Changes to a minibinder against NsrR

The target is the nitrite-sensitive transcriptional repressor NsrR from Micrococcaceae: MRINAFSDVCLRLLMLLASRPDTLLKTRDIAEAIDIPYNQVSKAVHRLGQLGHLDVKRGRTGGVQINPSGLSLGAGTLLRSLEGQGDLAECTTADGADACPLIAGCRLRTALGRAQEAFYQELDRWPIRDLATSPALRTLPFPTFP

The starting minibinder is: GLSDIIKELEEMLDDIDDLMDDVLIFFMDLEEKKKNKDGNEELDKIFDIIMDEMDKEYDAIKRLYEAVAALA

Predicted starting complex, target first:
């Protein structure tokens, strides 16, 4: 099971913001801190703002800040929102389901769906604020920040 | 002198960043004021196009800034 690149950017963005929840950060400064291109960070800010997990303030004194919804957000809930109907195997996609002669009552499709949901449920034990303050955060393979 | 040119390039980079943030906020405000999610996929595509083009412009000007700064 591998999360997609955009979901990874969103997680890293939220963890950075959660490490300093009372500070407005400029989008360019965020991009440099997590070593992700500006346009990908801007798209992540846009999507997380649509989902209601961060706030953006305009102007030279403005920036991006995580809000209480984002701080209490479970990592599994975030990934469900971002990856939606992501599929573990071809037969769990709409196209693969149509092409599979075994699709009716397929136990493999059921088992894979349950495994995917268990993955998200386990991650929901970790609100973003806990990921941002956990010692494990320091060992994650992402750019350093001060 | 070159110091004036470097300052102008820094101001151009700042202006592009300010515009990109303005576009971001504009799209968030637009989407908040809509009654529903109809058309949001098209708006997201337009947003991505605009941000990608401005980022390319930023990168080009930053390369010029770095080249001119190396001459000073």
């Amino acid at each position: 099971m591998r999360i997609n690149a955009f979901s990874d950017v969103c997680l890293r963005l939220l963890m950075l913001l959660a490490s300093r929840p009372d500070t407005l950060l400029k989008t360019r400064d965020i991009a440099e801190a997590i070593d992700i291109p500006y346009n990908q960070v801007s798209k992540a800010v846009h999507r997380l703002g649509q989902l209601g997990h961060l706030d953006v303030k305009r102007g030279r004194t403005g920036g991006v800040q995580i809000n209480p919804s984002g701080l209490s957000l479970g990592a599994g809930t975030l990934l469900r929102s971002l990856e939606g109907q992501g599929d573990l195997a071809e037969c769990t996609t709409a196209d693969g389901a149509d092409a599979c002669p075994l699709i009716a009552g397929c136990r493999l499709r059921t088992a894979l769906g349950r495994a995917q949901e268990a993955f998200y449920q386990e991650l929901d034990r970790w609100p973003i604020r806990d990921l941002a303050t956990s010692p494990a955060l320091r060992t994650l393979p992402f750019p350093t920040f001060p | 002198g070159l110091s004036d040119i470097i300052k102008e390039l820094e101001e151009m980079l700042d202006d592009i960043d300010d515009l990109m943030d303005d576009v971001l906020i504009f799209f968030m405000d637009l989407e908040e004021k809509k009654k529903n999610k109809d058309g949001n996929e098209e708006l997201d595509k337009i947003f991505d196009i605009i941000m990608d083009e401005m980022d390319k412009e930023y990168d080009a000007i930053k390369r010029l800034y770095e080249a001119v700064a190396a001459l000073a």

Every structure and effect described here is a computer prediction rather than a measurement.

Would F26Y with E31A be a step backward for this binder?

Prediction: No, more like standing still. In the binder's first helix, position 26 has no lasting target contact with either ring. E31 hydrogen-bonds to target H46 and Q50, whereas alanine only rests against Q50, so those bonds seem dispensable. The starting design remains the parent sequence, the best so far, from which each mutant is made.

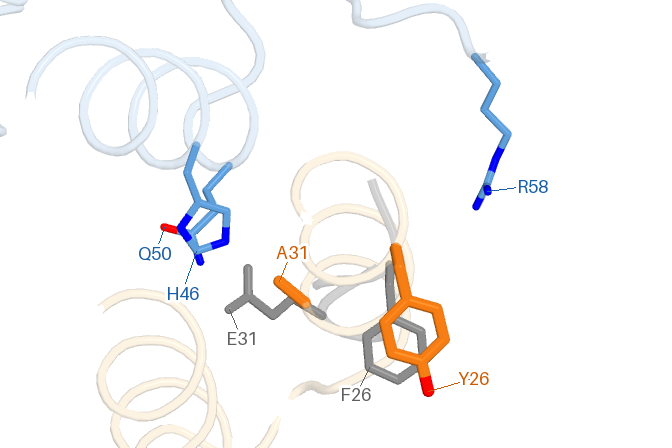
E31A and F26Y near target H46, Q50 and R58, with old side chains gray, new ones orange and target residues blue. Throughout, dashed lines are the polar contacts of just the one model drawn; the text counts only contacts that most of the models share.

Is the M20Q, D55Q mutant better than, worse than or the same as the parent sequence?

Prediction: About the same. Binder Q20 lies against target Y38, as methionine does. In the second helix, Q55 keeps the contact with target N39 and adds a hydrogen bond to its backbone, without evident benefit. Neither change is kept.

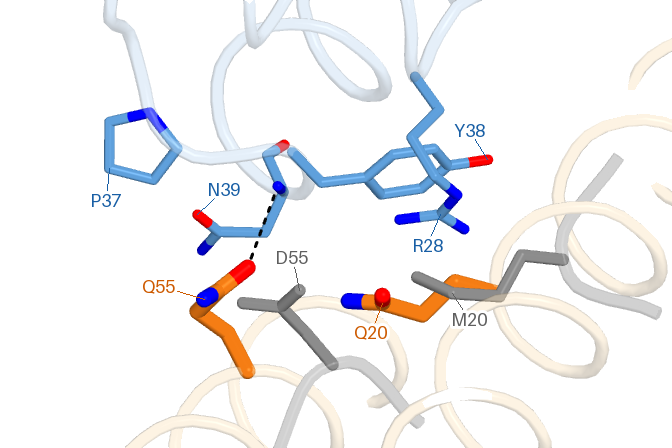
M20Q and D55Q with target R28, P37, Y38 and N39.

Is the L24E, D44K mutant predicted to be the better binder?

Prediction: No, worse, and its placement on the target is uncertain. In the parent sequence, L24 sits against target V45 and H46, and D44 hydrogen-bonds to target Q50. Burying a charge at 24 may be costly, as may reversing the charge at 44, but the effects cannot be separated. Both changes are dropped.

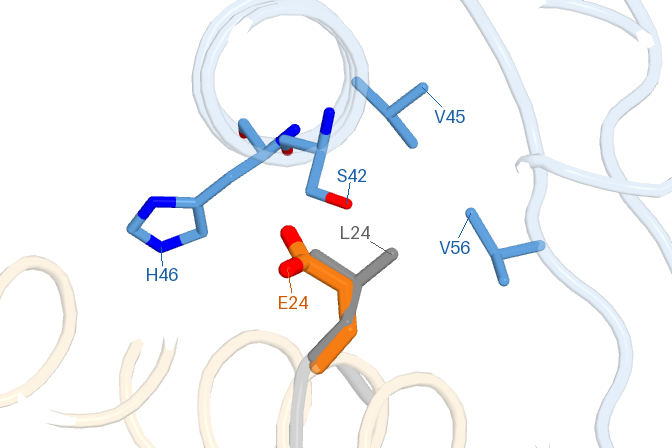
L24E overlaid on the parent pose, with target S42, V45, H46 and V56.

Where does the I25A, D55N mutant stand relative to the parent sequence?

Prediction: Far ahead. Binder A25 still touches target V56 and R58, while position 55 trades target N39 for a hydrogen bond to R28 and contact with Y38. Binder D18 gains a salt bridge to target K26, and binder D21 and D22 bond to the target backbone at T27 and G59, though contacts with target K43 are lost. The smaller alanine may let the first helix settle closer, but neither change is tested alone. This mutant becomes the parent sequence.

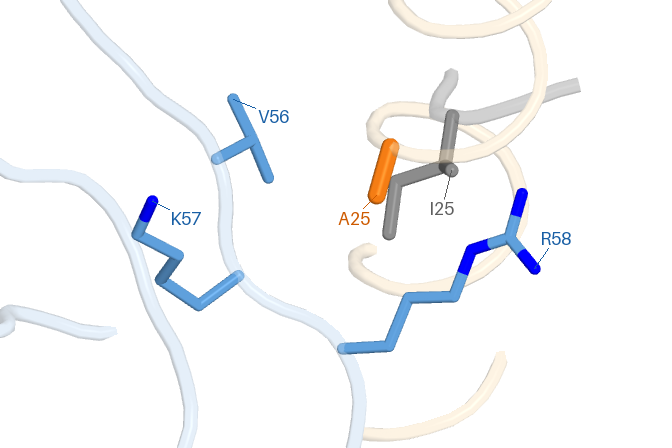
I25A with target V56, K57 and R58.

How does the E32D, D52N, Y58F mutant stack up against the parent sequence?

Prediction: Roughly level. Binder D32 makes a new salt bridge to target R47, while N52 keeps the hydrogen bond to target N39 and F58 stays against target R28. The binder shifts, gaining contacts with target R58 and R60 and losing others with K26 and T27, which may cancel out. The parent sequence stays.

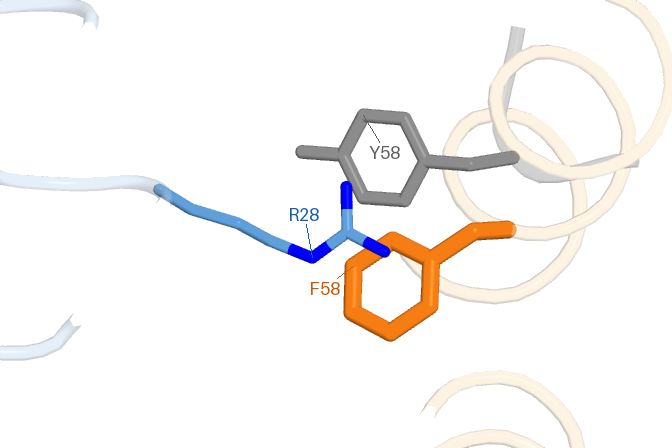
Y58F with target R28.

What happens to binding if D21E, A25I and F47Y are introduced?

Prediction: Binding decreases sharply. Binder E21 still bonds to target T27, but no longer to its backbone, and Y47 touches target H46 but loses S42. Isoleucine returns against target V56 and R58, and binder D18, D22 and D29 lose their links to target K26, G59 and R58. Extra bulk at 21 and 25 may hold the helix away. None is kept.

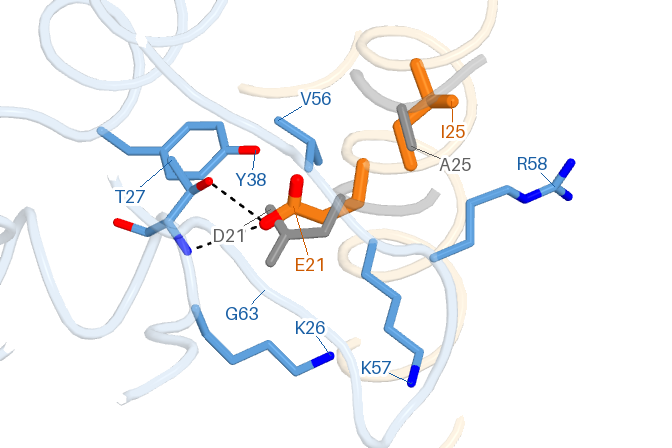
D21E and A25I with target K26, T27, Y38, V56 and R58.

Would D21E with N55Q be a step backward?

Prediction: Yes, binding worsens greatly. Binder E21 loses its hydrogen bonding to target T27 and only grazes Y38. Binder Q55 keeps the bond to target R28 but leaves Y38. Each change adds one methylene while preserving the functional group, suggesting that length matters at one or both sites. Both are dropped.

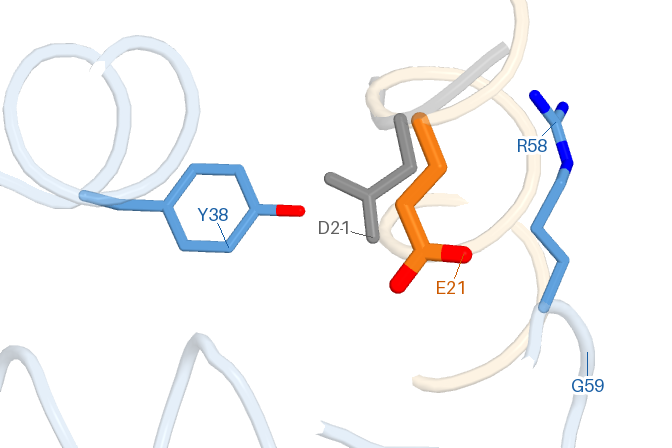
D21E with target Y38, R58 and G59, the old binder overlaid on the new pose.

Is the M20Q, E32D, Y58F mutant better than, worse than or the same as the parent sequence?

Prediction: Better. Binder position 20 exchanges contact with target Y38 for a hydrogen bond to R28, whose guanidinium suits an amide oxygen. Binder D32 again pairs with target R47, F58 stays against target R28, and the binder shifts to engage target R58 and R60. E32D and Y58F give no gain alongside D52N, which points toward Q20, but M20Q gives none in its earlier pairing, so the combination may matter. This mutant becomes the parent sequence.

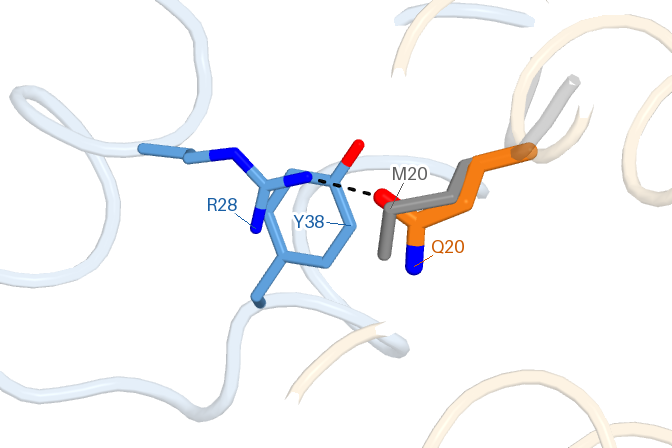
M20Q with target R28 and Y38, the old binder overlaid on the new pose.

Is the D22Q, A25G mutant predicted to be the better binder?

Prediction: No, worse. Neutral Q22 loses the salt bridge to target R58, and binder D18 and D21 also lose contacts with that arginine. Binder G25 brushes target H46 much as alanine does, but glycine tends to destabilize helices. Either effect could contribute, and neither change is kept.

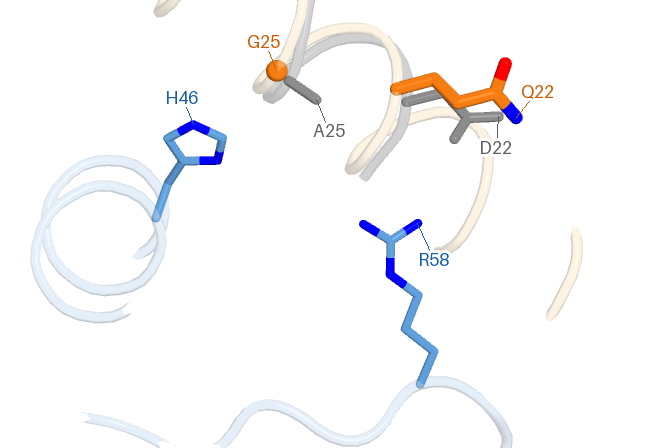
D22Q and A25G with target H46 and R58.

Where does the L24F, M51L, N55R mutant stand relative to the parent sequence?

Prediction: Far behind, with no reliable placement on the target. In the parent sequence, L24 fits against target S42, K43 and H46, M51 skims target Y38, N39 and S42, and N55 hydrogen-bonds to target N39. Phenylalanine or arginine may crowd this target helix, though the cause remains unresolved. All are dropped.

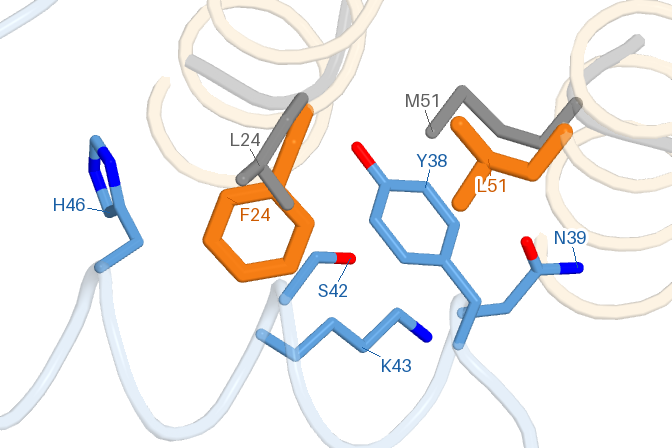
L24F and M51L overlaid on the parent pose, with target Y38, N39, S42, K43 and H46.

How does the L24T, K62R mutant stack up against the parent sequence?

Prediction: Ahead of it. Binder T24 gives up target H46 but stays against S42 and K43, adding a hydrogen bond to S42 that leucine's side chain cannot make. In the second helix, K62 has no lasting contact, whereas R62 forms a salt bridge with target E32 and lies against target F145. Either change or both may account for the gain. This mutant becomes the parent sequence.

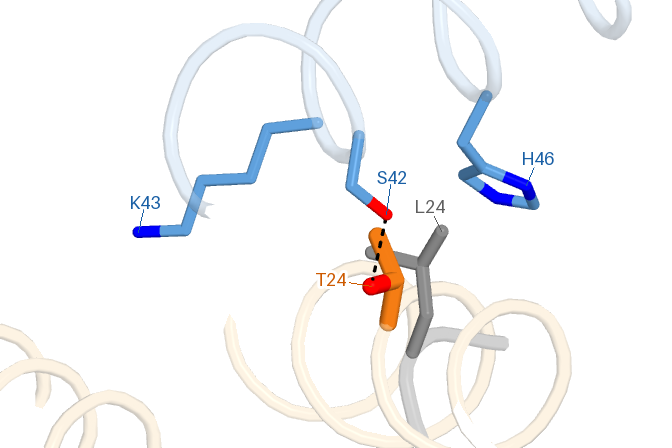
L24T with target S42, K43 and H46.

What happens to binding with D18E and D48N?

Prediction: Binding stays about level. Binder E18 keeps its contacts with target R58 but loses the bond to the G59 backbone. Binder N48 still hydrogen-bonds to target N39, which apparently needs no charge, and binder E31 gains a salt bridge to target K43. The parent sequence stays.

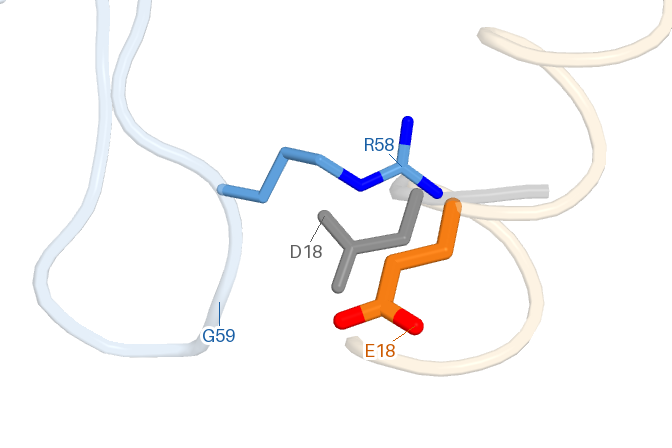
D18E with target R58 and G59.

Would K7D with F47Y be a step backward?

Prediction: No, but not a step forward either. Early in the binder's first helix, D7 just reaches target R60, where lysine has no lasting contact. Binder Y47 stays against target N39 and K43 and adds a hydrogen bond to the N39 backbone, perhaps merely replacing one to water. Neither is kept.

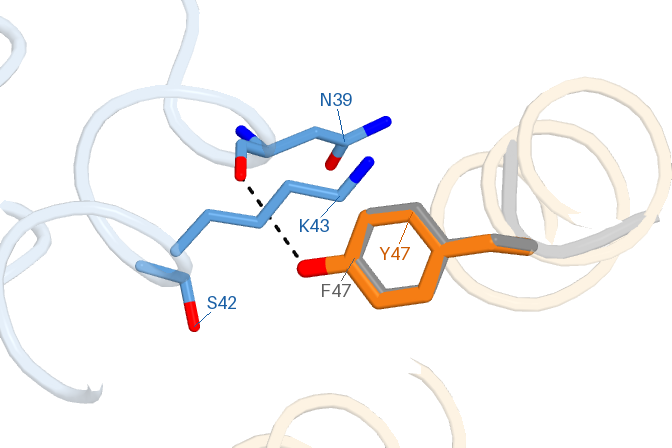
F47Y with target N39, S42 and K43.

Is the D18E, D52N mutant better than, worse than or the same as the parent sequence?

Prediction: Much the same. This time binder E18 retains the hydrogen bonds to both target R58 and G59, and binder N52 retains the one to target N39. Preserving these bonds plausibly explains the tie. The parent sequence stays.

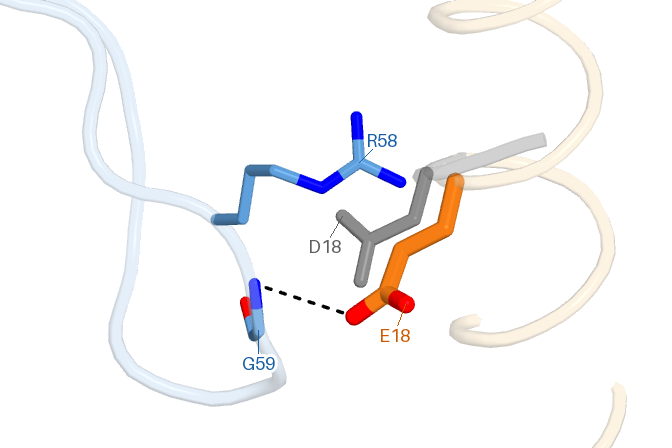
D18E beside target R58 and G59.

Is the F47Y, Y65W mutant predicted to be the better binder?

Prediction: No, comparable. Binder Y47 again bonds to the backbone of target N39. Late in the second helix, W65 rests on target P146 as tyrosine does, so the larger ring seems to add little. Neither is kept.

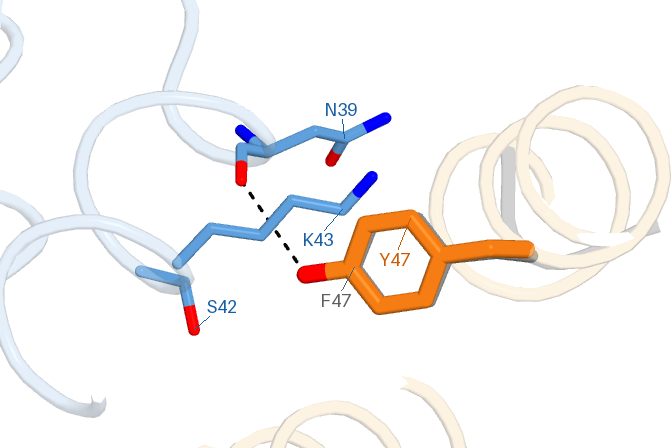
F47Y beside target N39, S42 and K43.

Where does the D18N, Y65W mutant stand relative to the parent sequence?

Prediction: About level with it. Binder N18 loses the hydrogen bonds to target R58 and G59 and only grazes them. Binder W65 stays on target P146, while binder E10 and L13 gain contacts with target P146 and F145. These may compensate, or the lost bonds may matter little. The parent sequence stays.

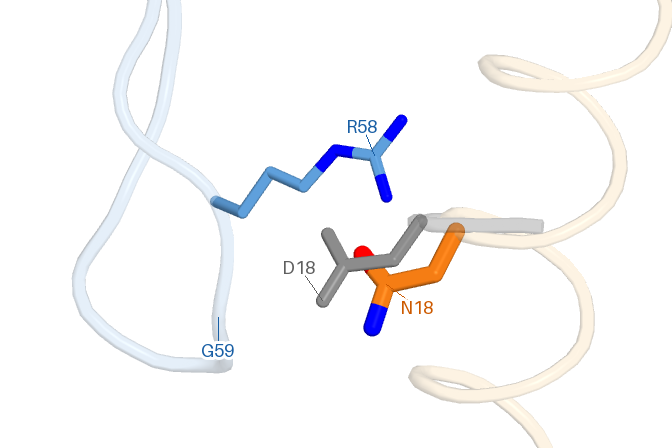
D18N with target R58 and G59.

The best design, predicted to bind far better than the start and with a confidently modelled interface, carries M20Q, L24T, I25A, E32D, D55N, Y58F and K62R: GLSDIIKELEEMLDDIDDLQDDVTAFFMDLEDKKKNKDGNEELDKIFDIIMDEMNKEFDAIRRLYEAVAALA

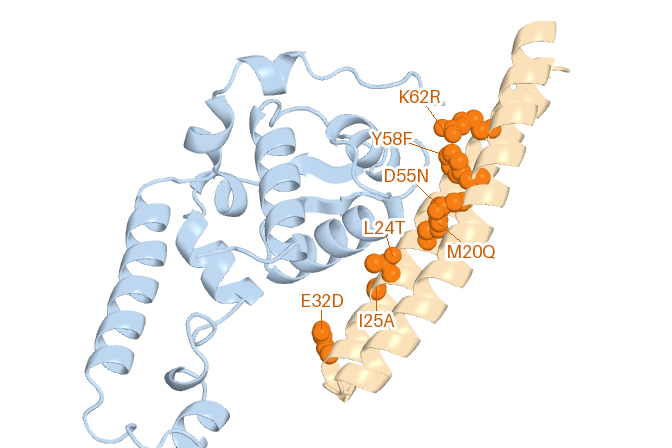
The final complex, with the target pale blue, the binder pale orange and side chains that differ from the start as orange spheres.

The predictions favor an acidic first helix facing the target's basic residues: binder E10, D14, D17, D22 and D32 pair with target R60, K26, R28, R58 and R47, respectively. They also favor compact side chains in the middle of that helix, with T24 bonding to target S42 and A25 against target H46.

Around target R28 and N39, the favored binder offers the amides Q20 and N55, a ring at 58, and either aspartate or asparagine at 48 and 52. Binder D44 and F47 meet target K43, R62 reaches target E32 and F145, and an aromatic residue at 65 covers target P146. An added hydroxyl at 47 or a larger ring at 65 brings no predicted gain.

The predictions disfavor mutants with glutamate at binder position 21, glutamate or phenylalanine at 24, a return to isoleucine at 25, or loss of the charge at 22 together with glycine at 25. Because these changes are all tested in combination, each is a reason for caution rather than an isolated cause.